Shaping a nanobody against an archaeal rRNA-modifying enzyme

Our target is 16S rRNA aminocarboxypropyltransferase from Methanomicrobiales, an enzyme that chemically modifies ribosomal RNA. The site we are looking at is built largely from loops and helices, with a little strand, and it mixes aromatic, aliphatic and polar residues.

Here is the target's sequence: MMMPLFAWRDNSCDPRICSVKKLERAGMIRVAAKIDKIPKSTLLLDPRSPQALSPADRIAPSLTVLDCTWETLEKVDVGEITRKRALPFLVAANPGHFGRPFMLNSVEALAAALYIMGEKQQAHDILAKFGWGIRFLEVNAEPLEDYSRAANSAEIVEIQSHYY

And here is our starting binder, a nanobody of 124 residues: QVQLQESGGGLVQPGGSLRLSCAASGFLGNNAMMSWVRQAPGEGREWVSGIVIKVDIKDYADSVKGRFTIARDNVKNTLYLLMDSLKSDDTAVYYCAKMVYASYGGKPPRFDSWGQGTQVTVSS

Structure prediction before any mutation:
Amino acid sequence: MMMPLFAWRDNSCDPRICSVKKLERAGMIRVAAKIDKIPKSTLLLDPRSPQALSPADRIAPSLTVLDCTWETLEKVDVGEITRKRALPFLVAANPGHFGRPFMLNSVEALAAALYIMGEKQQAHDILAKFGWGIRFLEVNAEPLEDYSRAANSAEIVEIQSHYY
Amino acid sequence: QVQLQESGGGLVQPGGSLRLSCAASGFLGNNAMMSWVRQAPGEGREWVSGIVIKVDIKDYADSVKGRFTIARDNVKNTLYLLMDSLKSDDTAVYYCAKMVYASYGGKPPRFDSWGQGTQVTVSS
């Protein structure tokens, strides 16, 4: 029932405080050493994508996040991965932004995607590893629930306009 | 669209205090993210502080933490920046801006609305 989770990291953050490393240590995500080790059929959370994530994406065999700096993200070549989605509008709840205001960290991004695709318990479980995690669901309760009932990316875009 | 107008800048001595205001006209969404951003002469823009409207989540750049306070008045649709213990390094034009689309992976936020700015000068 759980969606397999993958991450690639550029190792830009201290692994002692990196949220993705915490999930890896808990056995909840697989961190790939190289991008080419990520399954090509994965659903990739990529803010450069013109297509919003929607519940229709639940058919994906796995979910992947790129845990890297913006500079690296602009340059990274994800190769043959074609299933790329951007998250709709949501509010970050994590306390450490690493100098970046109000940005979802990779765990919040994973949890949002899981919630929208219907894996609500899995979203809760990964967030529960963090003191700020349940607040992410509280702050975003209404938009996440609305997004989870959308049929497709077009409806996601329409729904998000009510919130930002 | 929202229109933003800053006010409250001026000349102040080191250690002094100042309150900036940002009046917003037009629609702000329930979870709109508003920020103060500053630009010193010859430098790029630096994010200073931000707030998510309605849920009252606030954050600050390390350089101003403990000295600056962001606040809002939803009735007047006004955002404030209360600046205490001002230093010469705080001299800049201060802009109010509305952020769009939260992102992950360290991507810089995008801003779709900016005010005209208000000058803050800290000198003895």

Both chains are numbered sequentially, without an antibody scheme, and the nanobody's binding loops are called CDR1, CDR2 and CDR3. All the structures are models, and whether a mutation helps, hurts or leaves binding alone is computed rather than measured. Each trial mutates the best design so far, which we will call the template. At the outset that is the starting nanobody, which cannot be placed on the target with any confidence.

We begin in the binder's CDR3. If P109S is introduced, binding to the target is predicted to weaken. Proline restricts the backbone, so serine may leave the loop floppier, but neither version has a reliable pose in which to check that. We keep the proline.

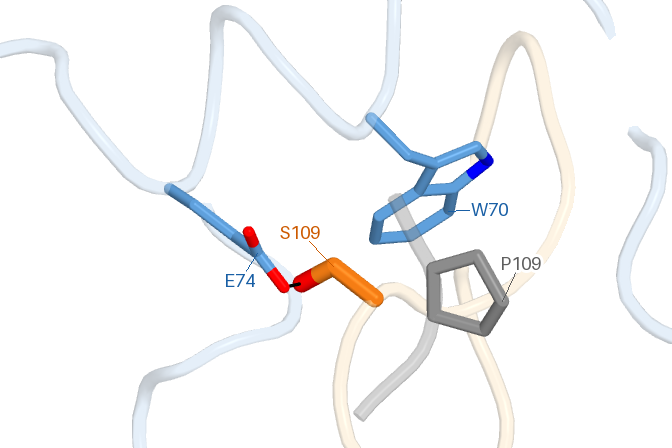
P109S near target W70 and E74, with the old binder laid onto the new pose, the old side chain in gray, the new one in orange and target residues in blue. Each close-up shows one of several predicted models, with close polar atoms joined by dashes; the description keeps to bonds found in a majority of the models.

For G105S, also in CDR3, the computed binding outlook is likely negative. The mutation adds a small polar side chain and takes away some backbone freedom. With the binder's position uncertain before and after, we have no contacts to explain the result, and the template stays.

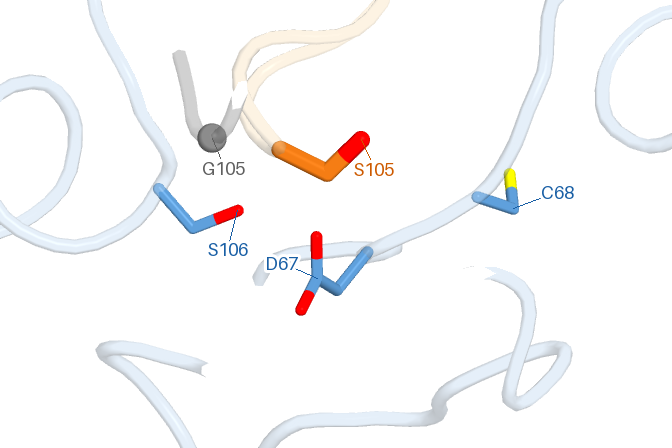
G105S beside target D67, C68 and S106, with the old binder overlaid on the new pose.

Over in CDR2, V52G is expected to weaken binding. Going from valine to glycine removes a branched hydrophobic side chain and loosens the backbone. Either could be costly, though this variant also lacks a trustworthy placement. Valine remains.

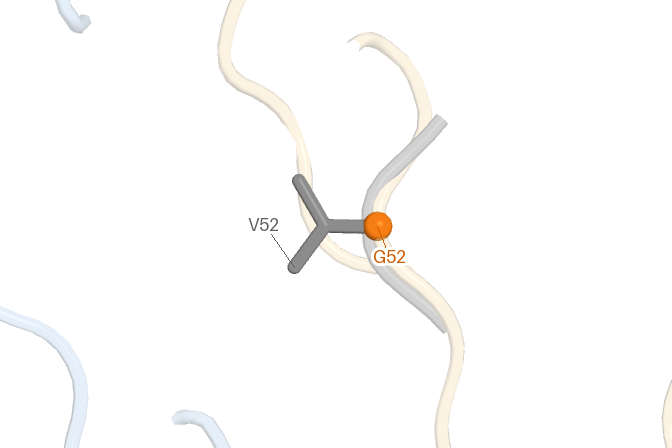
V52G, with the old binder laid onto the new pose and no target residue near enough to draw.

Under S103K, back in CDR3, the interface is predicted to become weaker. A short hydroxyl-bearing side chain gives way to a long, positively charged one. The model is too uncertain to tell us whether size, charge or the missing hydroxyl matters, and we set the mutation aside.

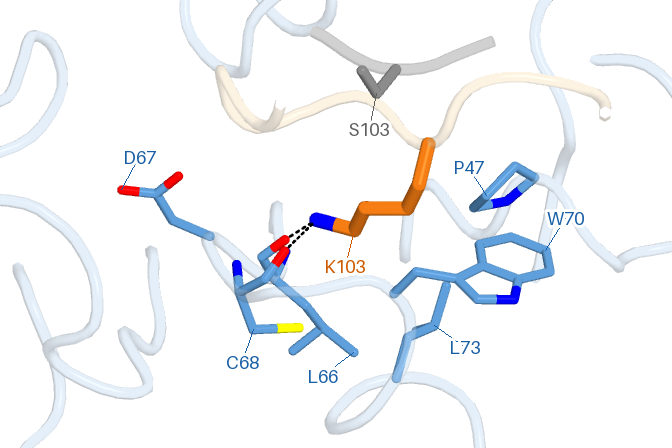
S103K among target P47, L66, D67, C68, W70 and L73, with the old binder overlaid on the new pose.

If we introduce A102Y next door, modelled binding weakens. Tyrosine needs much more room than alanine, and the loop may not have it, but without a dependable pose that is only a guess. The template keeps its alanine.

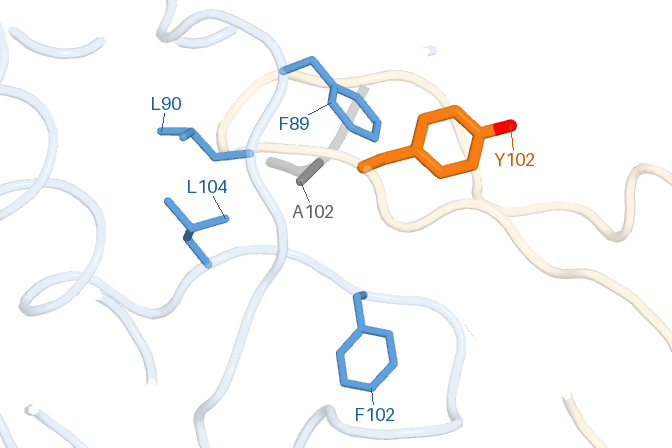
A102Y with target F89, L90, F102 and L104.

The predicted outlook for Y104L, further along CDR3, is likely negative. Leucine is still hydrophobic, but it has neither tyrosine's flat ring nor its hydroxyl. Neither design settles convincingly on the target, so this trial cannot say which feature is missed. Tyrosine stays.

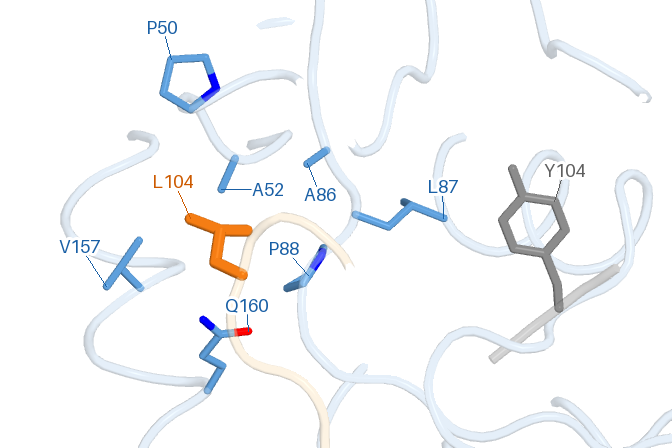
Y104L near target P50, L87, P88 and V157, with the old binder laid onto the new pose.

K107P, in the same loop, is expected to weaken binding. It removes a positive charge and a backbone hydrogen-bond donor while stiffening the chain. Again there are no reliable contacts to interpret, and the starting nanobody is still our template.

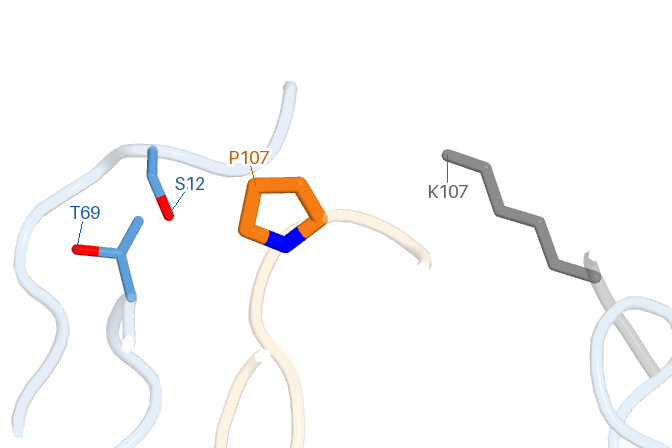
K107P near target S12 and T69, with the old binder overlaid on the new pose.

Under N31M, in CDR1, the interface is predicted to become far stronger. With asparagine the binder has no well-defined position, and with methionine it has one. The new side chain nestles against target F89, V91, V139, P143 and Y163, while its backbone forms a hydrogen bond with the backbone of Y163.

Think about the chemistry of that patch: aromatic rings, valines and a proline. An asparagine amide would have to shed water there and get little in return, whereas methionine is nonpolar and flexible enough to mould itself to the surface. A reasonable inference is that it anchors CDR1 and helps the other loops settle. N31M is carried forward in the new template.

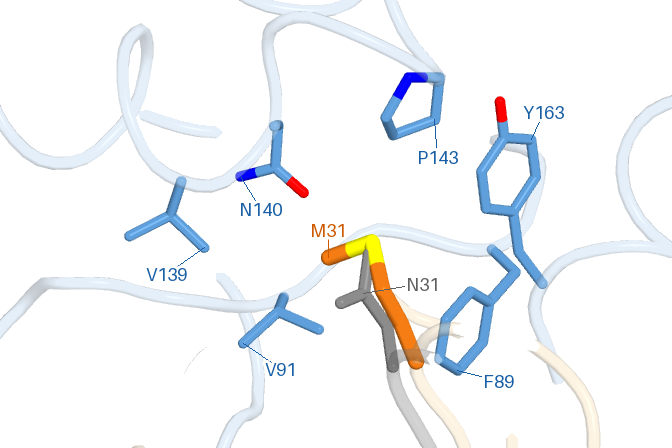
N31M with target F89, V91, V139, N140, P143 and Y163.

If G29P is introduced into this template's CDR1, binding is predicted to weaken. The glycine makes a backbone hydrogen bond with the backbone of Y164, the target's C-terminal residue. Proline instead rests against target Y163 and Y164. Nearby, binder N30 loses its backbone bonds to target H162 and Y163, and binder A32 loses its own to Y163.

Binder Y104 does gain a contact with target L87, apparently too little to compensate. Proline's rigid ring and missing amide hydrogen probably suit this backbone pairing poorly, so we keep glycine.

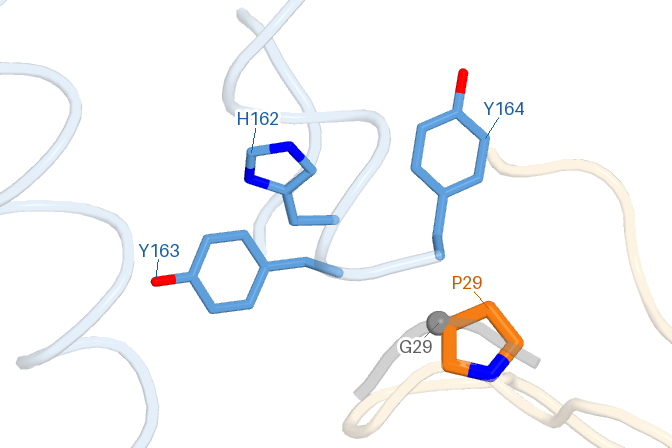
G29P beside target H162, Y163 and Y164.

For D59Y, in CDR2, the computed outlook is strongly negative. The aspartate hydrogen-bonds to target H97 and lies against H97, P101 and F102. Tyrosine keeps P101 and F102 and finds a hydrogen bond to the backbone of target A92, but lets go of H97.

Around it, binder V52 and I57 lose contact with target F102 as framework residue W47 picks it up, and binder N30 loses its backbone bond to target Y163. The bulky ring seems to disturb its neighbours, so a new hydrogen bond can come with a much poorer overall fit. The template is unchanged.

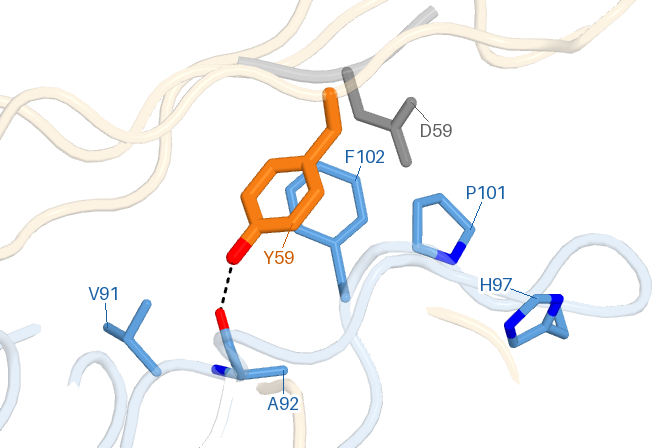
D59Y with target V91, A92, H97, P101 and F102.

D59N, at the same position, is expected to weaken binding. Asparagine is nearly the same shape as aspartate but uncharged, and it retains only the contact with target F102. CDR3 is affected too: Y101 loses its hydrogen bond to the backbone of target P101, Y104 leaves target N105, and the G106 backbone loses its bond to target R100, although binder P109 now touches target P101.

Both replacements give up target H97, which suggests that the small carboxylate helps seat this template, with tyrosine's bulk perhaps adding a further penalty. Aspartate stays.

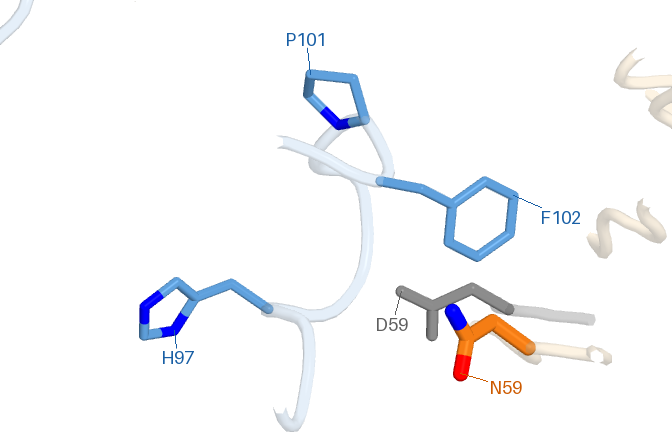
D59N with target H97, P101 and F102.

Under V52W, also in CDR2, the modelled interface becomes far weaker. Valine sits against target V91 and F102, and with tryptophan the binder can no longer be placed reliably. The large indole probably does not fit. Since glycine also fares worse here, albeit in the starting design, the position seems to suit a hydrophobic side chain of modest size. We keep valine.

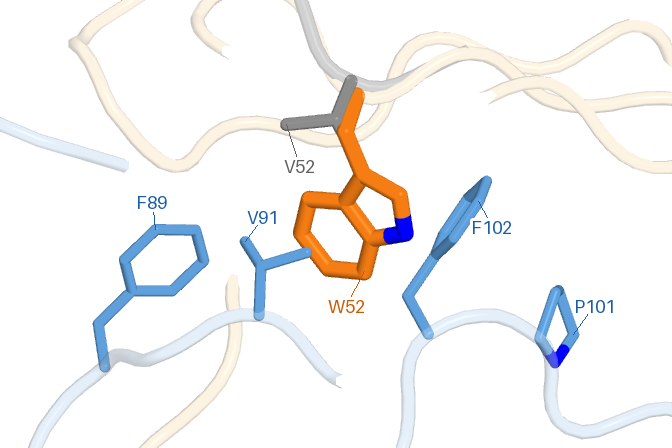
V52W near target F89, V91, P101 and F102, with the variant laid onto the earlier design's pose.

If we put G29S into CDR1, predicted binding weakens sharply. Serine touches target Y163 and hydrogen-bonds to its backbone, but glycine's bond to target Y164 is gone. So are the backbone bonds from binder N30 to target H162 and Y163, and from binder M31 to Y163.

Serine and proline are chemically very different, yet both disrupt this pairing. The loop may need a conformation, or a close approach, that glycine allows most easily. Glycine remains in the template.

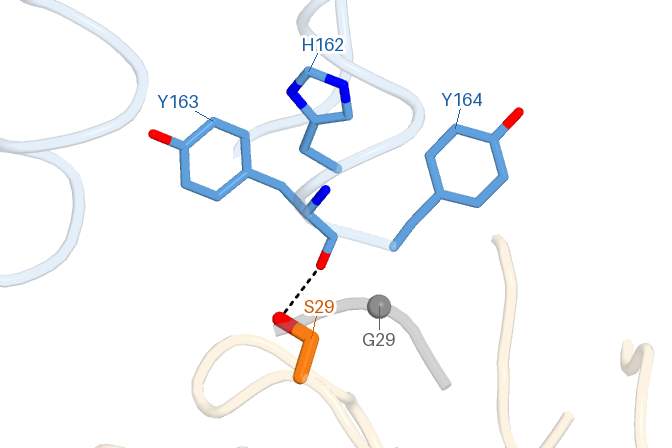
G29S beside target H162, Y163 and Y164.

The predicted outlook for S103I, in CDR3, is likely negative. The serine hydrogen-bonds to the backbone of target P88 and L90, and its own backbone pairs with that of target L104. Isoleucine trades all of this for a contact with target P47. Binder D59 also comes away from target P101, and binder Y101 loses both its bond to that proline's backbone and its contact with target M103.

A small hydroxyl can satisfy backbone groups in a tight space, as a branched hydrocarbon cannot. That reading would also fit the earlier result with lysine, and serine stays.

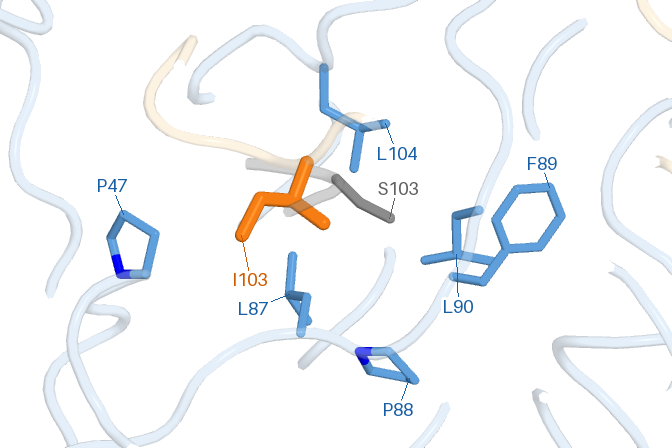
S103I with target P47, L87, P88, F89, L90 and L104.

G105K, in the same loop, is expected to improve binding. Glycine only grazes target P47, W70, L73 and M103. Lysine lies against target P47 and C68 and hydrogen-bonds to the C68 backbone, while binder P108 gives up its contact with target W70.

No salt bridge appears, so the likely benefit is reach, with a long hydrocarbon stem meeting surface that glycine leaves largely unused. Serine may simply be too short for that, although its trial uses the design without M31, so the comparison is imperfect. G105K joins the template.

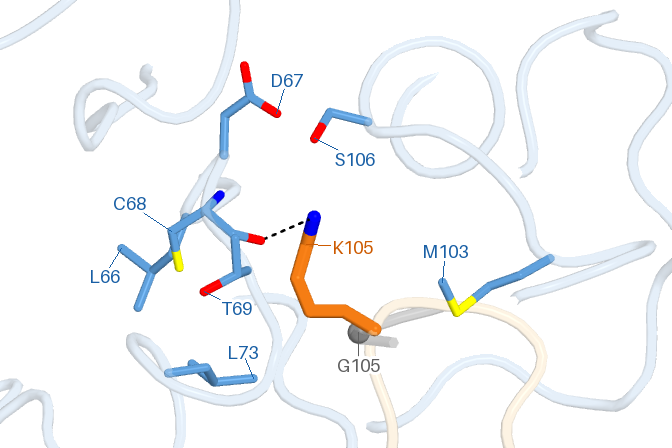
G105K with target L66, D67, C68, T69, L73, M103 and S106.

The best design of the series therefore carries N31M and G105K. It is predicted to bind far better than the start, and its interface is modelled with confidence.

Here is its sequence: QVQLQESGGGLVQPGGSLRLSCAASGFLGNMAMMSWVRQAPGEGREWVSGIVIKVDIKDYADSVKGRFTIARDNVKNTLYLLMDSLKSDDTAVYYCAKMVYASYKGKPPRFDSWGQGTQVTVSS

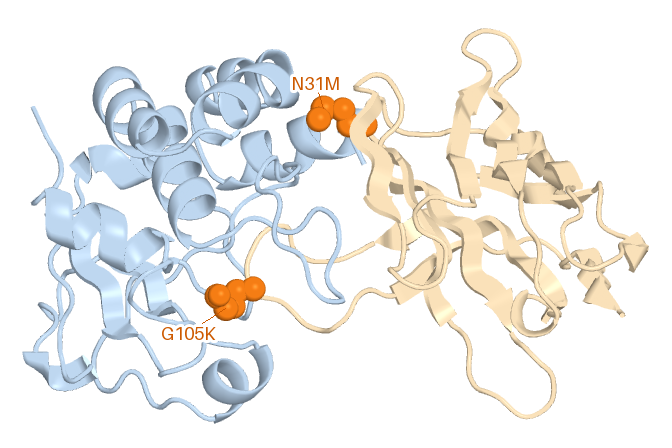
The whole final complex, with the target in pale blue, the binder in pale orange and the side chains from N31M and G105K as orange spheres.

So what does this target want from a binder? In CDR1, the predictions favor a flexible hydrophobic side chain at position 31, here methionine, against target F89, V91, V139, P143 and Y163. They also favor glycine at 29, where binder residues 29 to 32 pair with the backbone of the target's C-terminal end. In CDR2, they favor compact valine at 52 and aspartate at 59, both against target F102. The aspartate's bond to target H97 is absent from the final model, so that bond may not be the whole explanation.

In CDR3, they favor serine at 103 for hydrogen bonds to the target's backbone, and lysine at 105 to reach target P47 and C68. Between them, tyrosine at 104 combines packing on target L45, V65 and L104 with hydrogen bonds to S106 and the L66 backbone, which may explain its advantage over leucine.

What the predictions advise against is adding a side chain at 29, putting large aromatics at 52 or 59, stripping 52 down to glycine, neutralizing 59, or enlarging 103. On thinner structural evidence, they also favor leaving binder A102, K107 and P109 alone. In these models, added contact pays off when the backbone hydrogen bonds around it survive.